The binder covered an exposed strand edge of a DUF971 domain-containing protein from the Terrabacteria group, along with the neighboring strands and loops. This surface mixed open backbone and acidic side chains with scattered arginines and hydrophobic patches. Nothing was measured in the laboratory: all structures and effects on binding were computed.

Target sequence: MSPISEIVNPIGVELDETARVMRIRWDDGHLGEWRWTDLRRACPCALCAGEGNLPGVVTLETYLTPEQTTMERVKWIGRYALAPIWADGHDTGLFTYLRLREICQCAEHLPSTDDA

Starting binder, a 93-residue minibinder: NRRKRIFLFNLGEDVEMEIEIRSGKESPEEVIEIFRKAFDKILEKLEKKGKREKIRKVVEKYLDKFERYLRSPYSEDEIVELMREMRRELQAA

The binder's first strand paired with the target's edge, Lys4, Ile6 and Leu8 making backbone hydrogen bonds to the target's Glu17, Leu15 and Val13, respectively. Its second strand reached the target's Arg73 and Trp76, while its third helix lay over the target's Pro10, Ile11, Arg25 and Asp27. Each trial applied a pair of edits to the working design, the best binder up to that point, so an outcome belonged to the pair.

The first trial combined E18S and V80K, which, if tested, would be expected to fall far behind the working design. The binder's Glu18, on the second strand, had formed a salt bridge with the target's Arg73, and its Val80, on the third helix, had rested against the target's Ile11 and Arg25. The variant could not be placed reliably. Serine removed a complementary charge, and lysine put a positive one near an arginine; either may have been costly.

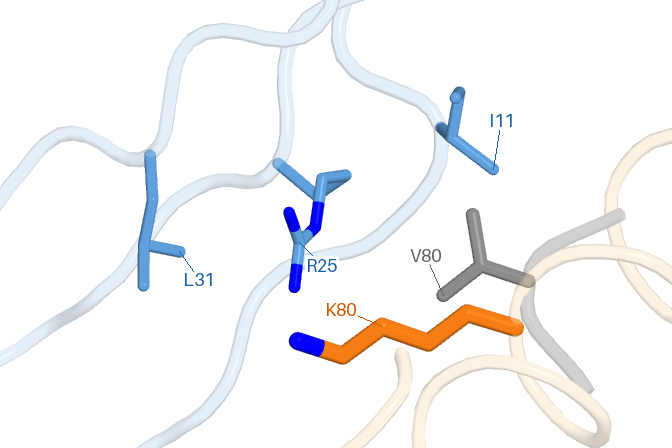
V80K near the target's Ile11, Arg25 and Leu31, with the variant laid onto the earlier pose, the old side chain in gray, the new in orange and target residues in blue. In every panel, a dashed line is a polar contact in that particular model; the description keeps to bonds found in a majority of the models.

K4R with L8A appeared to help predicted binding. In the loop before the binder's first strand, Arg4 kept the lysine's backbone hydrogen bond and side-chain contact with the target's Glu17 and added a salt bridge to it. Ala8 gave up the leucine's packing against the target's Val13 and Leu15 but stayed hydrogen-bonded to the Val13 backbone. The arginine's broad charged group may have suited the acidic loop, or a smaller side chain may have let the strands settle together. Both edits were carried forward.

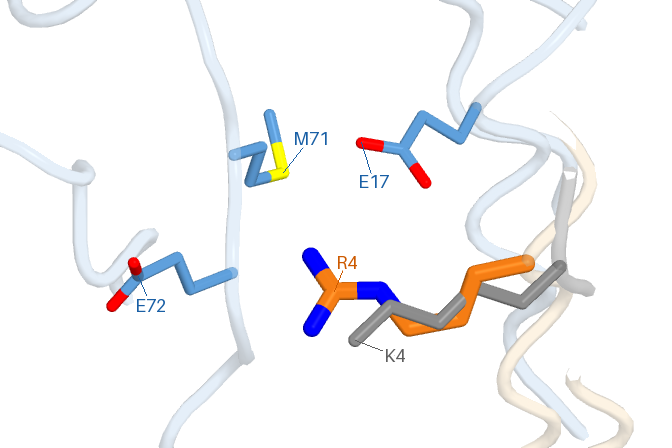
K4R beside the target's Glu17, Met71 and Glu72.

With F7M and N10F in place, the binder was predicted to underperform the working design by a wide margin. On its first strand, Phe7 had lain against the target's Glu14, and Asn10 against the target's Trp76. No dependable pose emerged. Methionine lacked the flat face of the ring, and a phenylalanine at position 10 may have been too bulky beside the tryptophan.

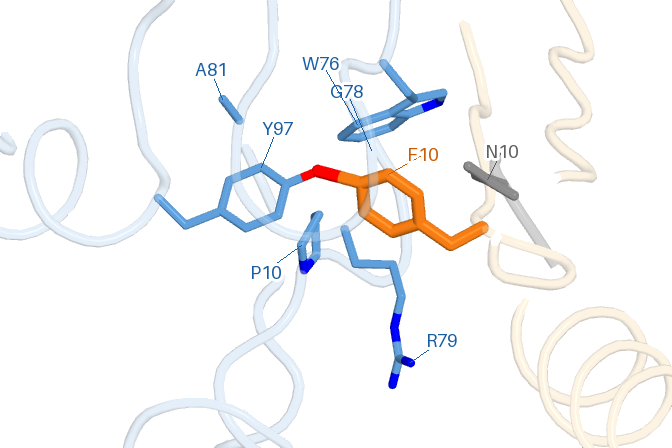
N10F among the target's Pro10, Trp76, Gly78 and Arg79.

As for I6A and E76R, the binder ended up with much poorer modelled binding. Its Ile6 had paired with the backbone of the target's Leu15, whereas its Glu76, on the third helix, had no consistent partner on the target. The variant's position was uncertain. Alanine favors strands less than isoleucine does and may have weakened the pairing edge, although the charge reversal on the helix could also have contributed.

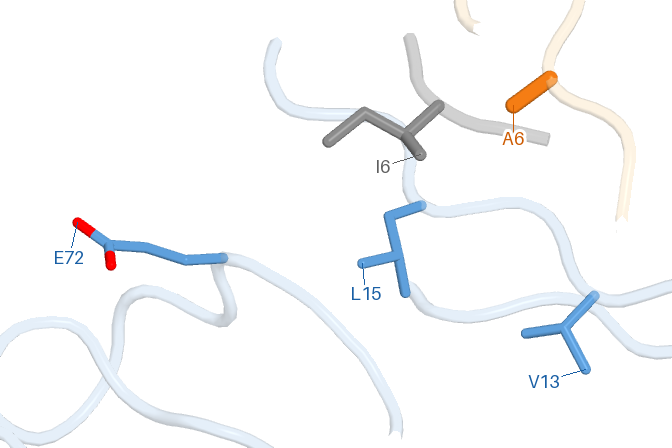
I6A near the target's Val13, Leu15 and Glu72, with the variant laid onto the earlier pose.

F7N and V80Q likely made the binder far looser than the working design, according to the prediction. The binder's Phe7 had covered the target's Glu14, and its Val80 had met the target's Ile11 and Arg25. No trustworthy complex was obtained after the change. Both edits exchanged hydrophobic side chains for polar amides, which are costly to bury without hydrogen-bond partners.

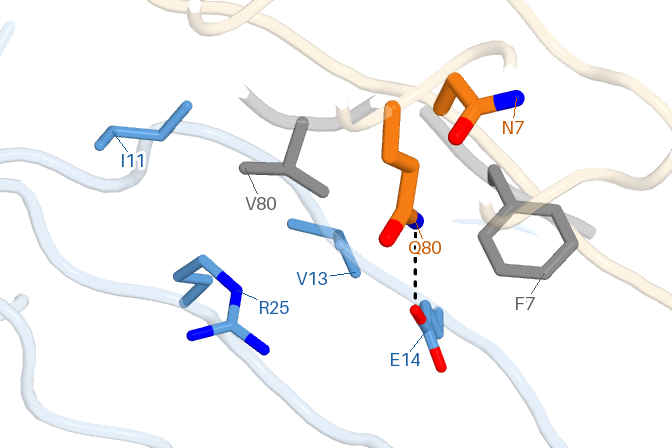
V80Q and F7N with the target's Ile11, Val13, Glu14 and Arg25.

A binder carrying R2Y and E18A would be expected to trail the working design badly if tested. Its Arg2, in the N-terminal loop, had hydrogen-bonded through its backbone to the target's Thr18, and its Glu18 had paired with the target's Arg73. The binding mode was again unresolved. As in the first trial, the acid facing Arg73 had been removed, which suggested that this salt bridge mattered, though a positive charge near the target's acidic loop was also lost.

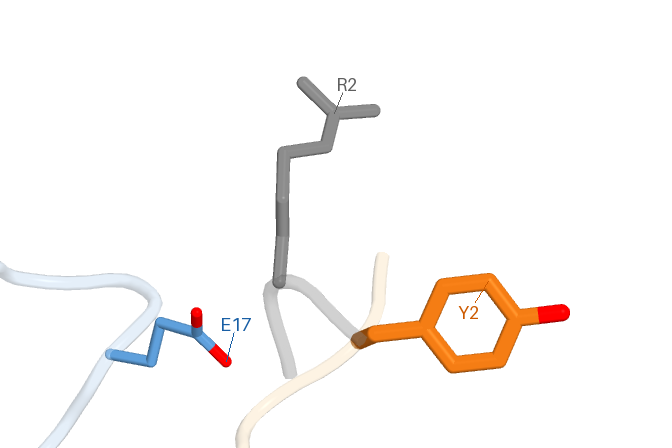
R2Y near the target's Glu17, with the variant laid onto the earlier pose.

N1L with R87L seemed to hurt predicted binding severely. The binder's Asn1 had only grazed the target's Glu17, and Leu1 found no regular partner. On the third helix, Arg87 had made a hydrogen bond to the backbone of the target's Pro10 and a salt bridge to its Asp27; Leu87 instead leaned on the target's Ile11 and Gly12.

The binder shifted. Its Arg5 gained a salt bridge to the target's Asp16, its Ile6 met the target's Leu15, and its Asn10 paired with the backbone of the target's Ile11. However, its Asp77 and Val80 left the target's Arg25, and its Phe9 left the target's Gly12. Arg87 had plausibly held the helix in position through polar bonds that leucine could not supply.

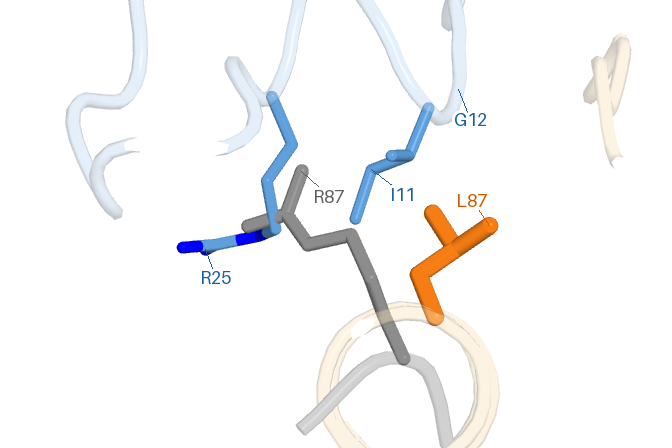
R87L near the target's Ile11, Gly12 and Arg25, with the old binder laid onto the new pose.

With R3Y and F7M in place, the binder greatly underperformed the working design in the prediction. Its loop residue 3 only brushed the target's Thr18, whether arginine or tyrosine. Met7 lost the ring's contact with the target's Glu14 and scarcely reached its Val13, while the binder's Arg4 gained a hydrogen bond to the backbone of the target's Glu72. The lost packing was the clearest change, but removing positive charge near an acidic surface may have added to the cost.

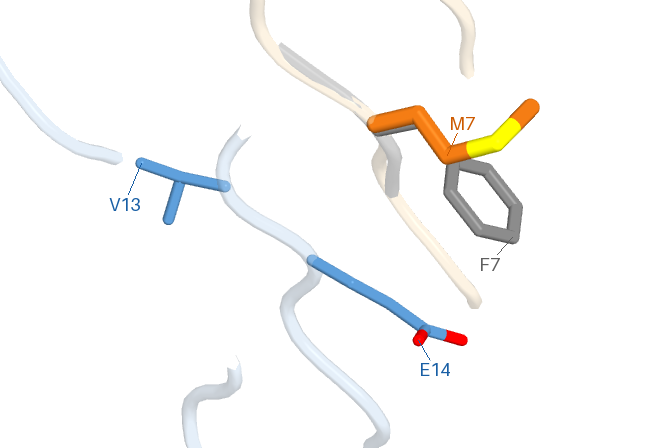
F7M beside the target's Val13 and Glu14.

For A8V and R84K, the computed result was much worse binding. The binder's Ala8 had been hydrogen-bonded to the backbone of the target's Val13, and its Arg84, on the third helix, had lain against the target's Ile11. No reliable placement was found. Because the larger leucine had been accommodated at position 8, size alone was an unlikely explanation. Valine's branching next to the backbone may have fitted poorly, or lysine may have covered Ile11 less well.

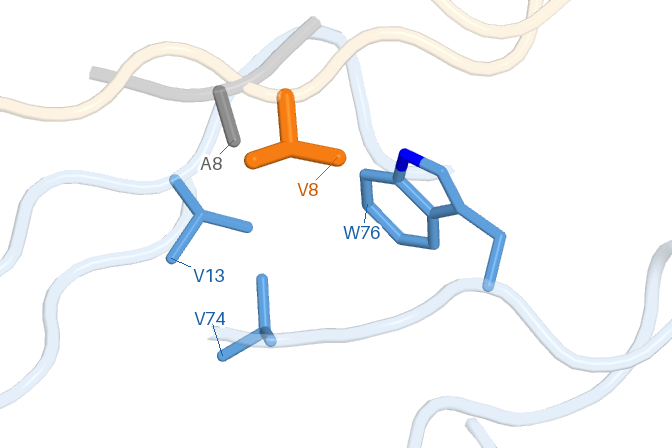
A8V among the target's Val13, Val74 and Trp76.

I6V and V80F likely made the binder tighter than the working design, as modelled. The binder's Val6 preserved the backbone hydrogen bond to the target's Leu15 and now also nestled against that residue. Phe80 retained the contacts with the target's Ile11 and Arg25 and extended to its Gly12. Valine, unlike alanine, kept the branched shape that favors strands, and the aromatic ring probably filled space left open by the glycine's lack of a side chain. Both edits were carried forward.

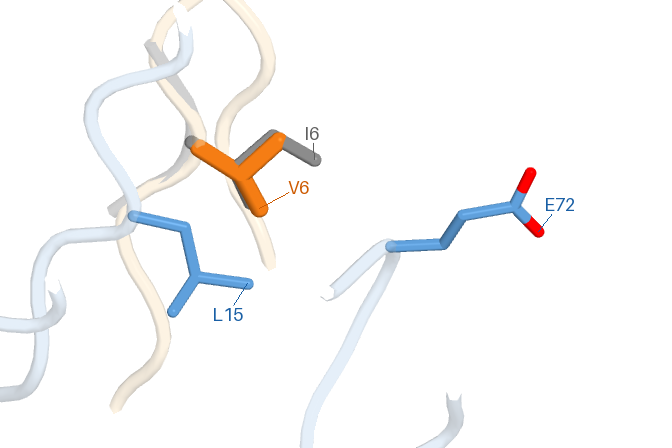
I6V beside the target's Leu15 and Glu72.

If tested, R5K with E16H should come out behind the working design, the model indicated. On the binder's first strand, Arg5 had formed a salt bridge with the target's Glu14 and touched its Asp16, close to the like charge of its Arg23. Lys5 touched and formed salt bridges with both acids. On the second strand, His16 met the target's Trp76 as the glutamate had. The binder's Arg4, Ala8 and Asn10 gained contacts with the target's Glu72, Trp76 and Ile11, respectively, but its Phe80 lost Ile11. Apart from that loss, the contacts offered little explanation.

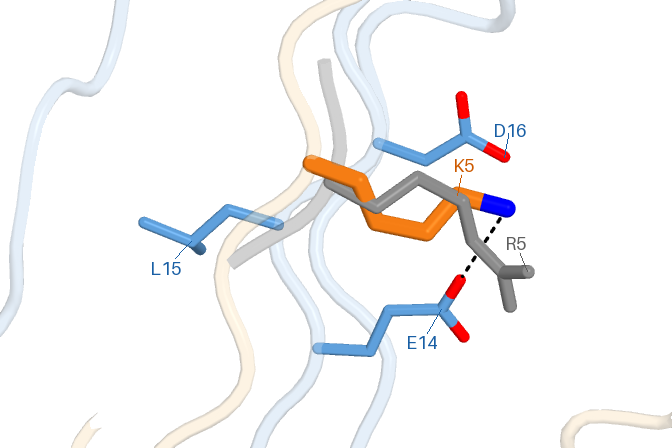
R5K beside the target's Glu14, Leu15 and Asp16.

F7M with R87V appeared to weaken predicted binding. The binder's Met7 only skimmed the target's Val13 and Glu14, and Val87 kept neither of the arginine's bonds to the target's Pro10 and Asp27. The binder's Arg5 drew against the target's Glu14 and formed a salt bridge with its Asp16, and Phe80 reached the target's Val13. These gains apparently did not offset the loss of the ring and the polar anchor.

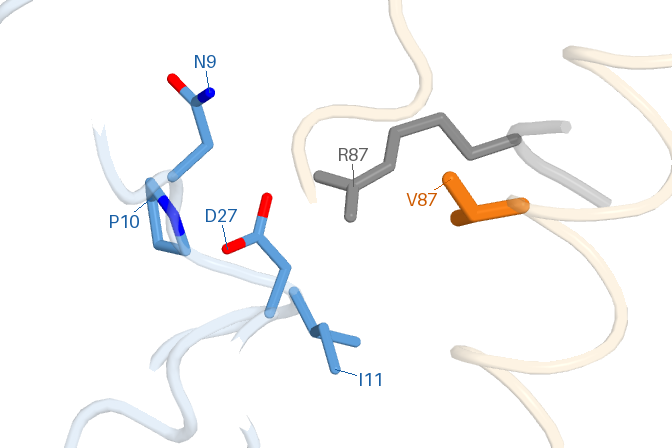
R87V near the target's Asn9, Pro10, Ile11 and Asp27.

With F7H and R84L in place, the binder was computed to fall well short of the working design. Its His7 still lay against the target's Glu14, and its Arg5 gained a salt bridge to the target's Asp16. Leu84 preserved contact with the target's Ile11 but lost the arginine's hydrogen bond to the backbone of the target's Asp27. That bond may have mattered, or the smaller, more polar histidine may have been a poor substitute for phenylalanine despite keeping the contact.

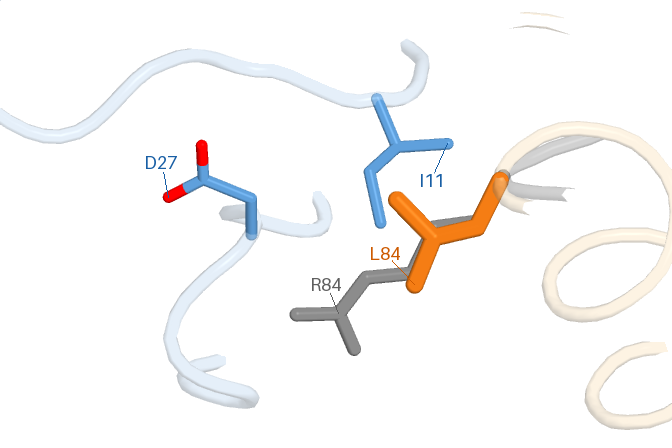
R84L beside the target's Ile11 and Asp27.

As for R2E and F7M, the binder ended up binding far worse in the model. Its Glu2 kept the backbone hydrogen bond to the target's Thr18, while Met7 again made only glancing contact with the target's Val13 and Glu14. Besides the poorer packing, a new negative charge near the target's Asp16 and Glu17 may have been repelled at a distance.

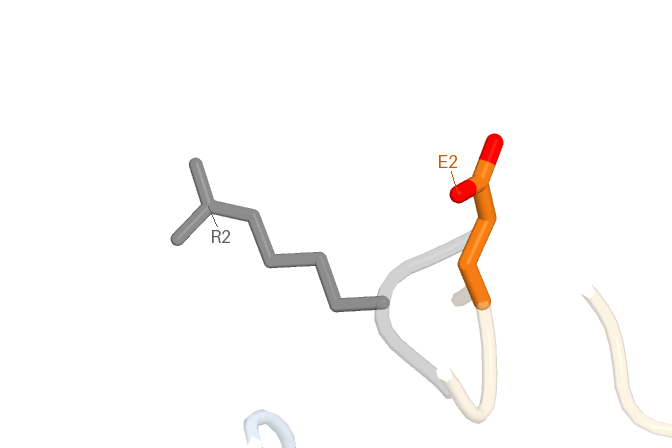
R2E, with no target residue close enough to be drawn.

R2A and F7L likely left the binder looser than the working design, by prediction. The binder's Ala2 maintained the backbone bond to the target's Thr18, and Leu7 stayed against the target's Glu14. The binder's Arg5 also gained contact with that glutamate and a salt bridge to the target's Asp16. The contacts did not explain the decline, though the flat ring or the loop's positive charge may have been missed.

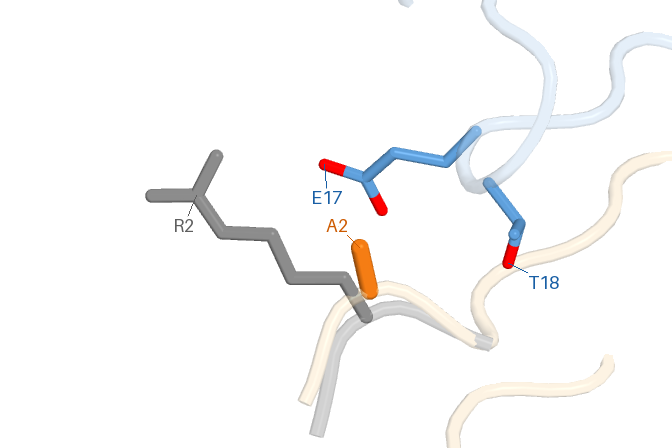
R2A near the target's Glu17 and Thr18.

Were E18S and R87K tested, they would be expected to place the binder behind the working design. Its Ser18 no longer engaged the target's Arg73. Lys87 kept a positive charge but only brushed the target's Asn9 and Pro10, without the hydrogen bond to Pro10 or the salt bridge to Asp27. Arginine's longer reach and multiple hydrogen-bond donors were probably needed to span both partners.

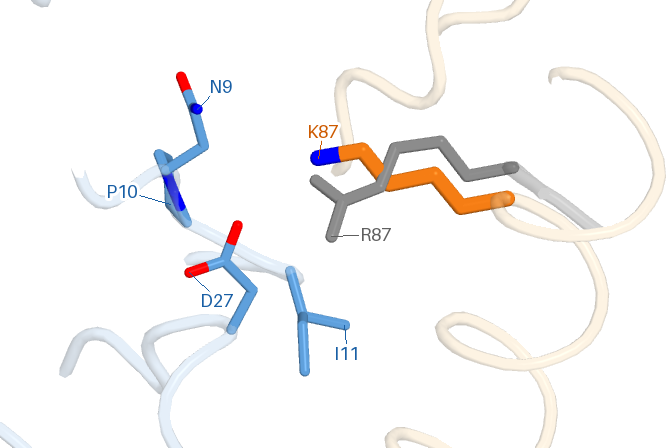
R87K near the target's Asn9, Pro10, Ile11 and Asp27.

F9Y with R87A seemed detrimental to predicted binding. On the binder's first strand, Tyr9 sat over the target's Gly12 as the phenylalanine had, but the binder's Phe80 lost contact with that glycine. Ala87 was too short to reach the target's Pro10 or Asp27. Losing those bonds was the more evident cost, although the added hydroxyl may have disturbed the neighboring packing.

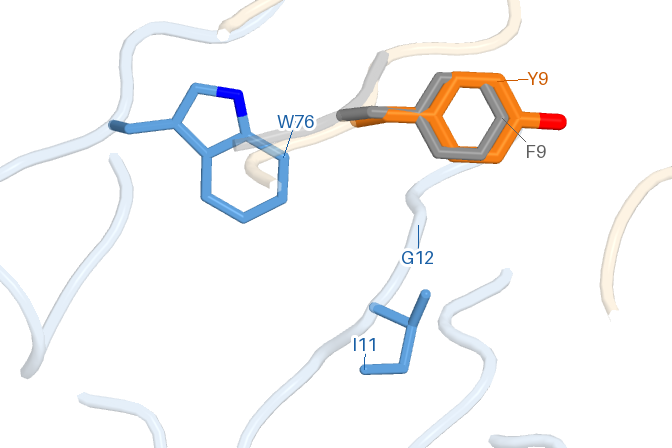
F9Y near the target's Ile11, Gly12 and Trp76.

The best design overall came from the tenth trial and carried K4R, I6V, L8A and V80F. It was predicted to bind far better than the starting binder, with a confidently modelled interface. In that complex, its Arg4 lay against the target's Glu17 and hydrogen-bonded to the backbone of the target's Glu72, though the earlier salt bridge was not retained.

Final sequence: NRRRRVFAFNLGEDVEMEIEIRSGKESPEEVIEIFRKAFDKILEKLEKKGKREKIRKVVEKYLDKFERYLRSPYSEDEIFELMREMRRELQAA

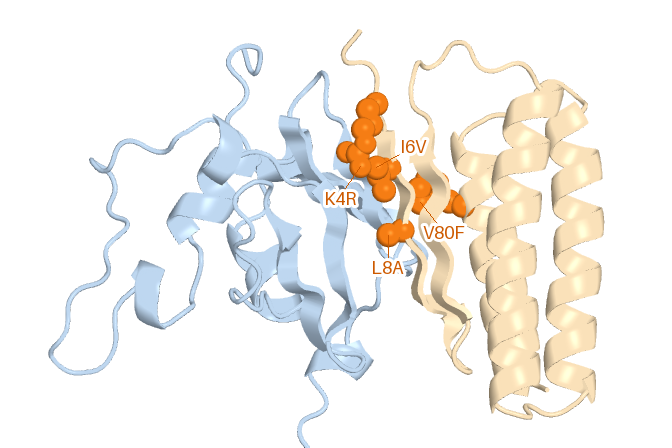
The whole final complex, with the target in pale blue, the binder in pale orange and side chains that differ from the start as orange spheres.

With the caution that no edit was tried alone, the predictions favored a binder that paired its backbone with the target's Val13, Leu15 and Glu17, using arginine at position 4, a compact branched residue at 6 and alanine at 8. They favored phenylalanine at binder position 7 against the target's Glu14, and at 80 over the target's Ile11, Gly12 and Arg25. Around this core, the preferred design kept Arg5 facing the target's Glu14, Glu18 facing its Arg73, Asp77 facing its Arg25, Arg84 at its Ile11 and Asp27, and Arg87 bridging its Pro10 and Asp27.

The predictions argued against replacing the binder's Phe7, Glu18 or Arg87, since every pair that did so fared worse. Polar side chains at position 80, alanine at 6, valine at 8, and replacement of Arg84 or the N-terminal arginines likewise appeared only in poorer designs. Extra contacts elsewhere, including the recurring salt bridge to the target's Asp16, were not enough to rescue predicted binding.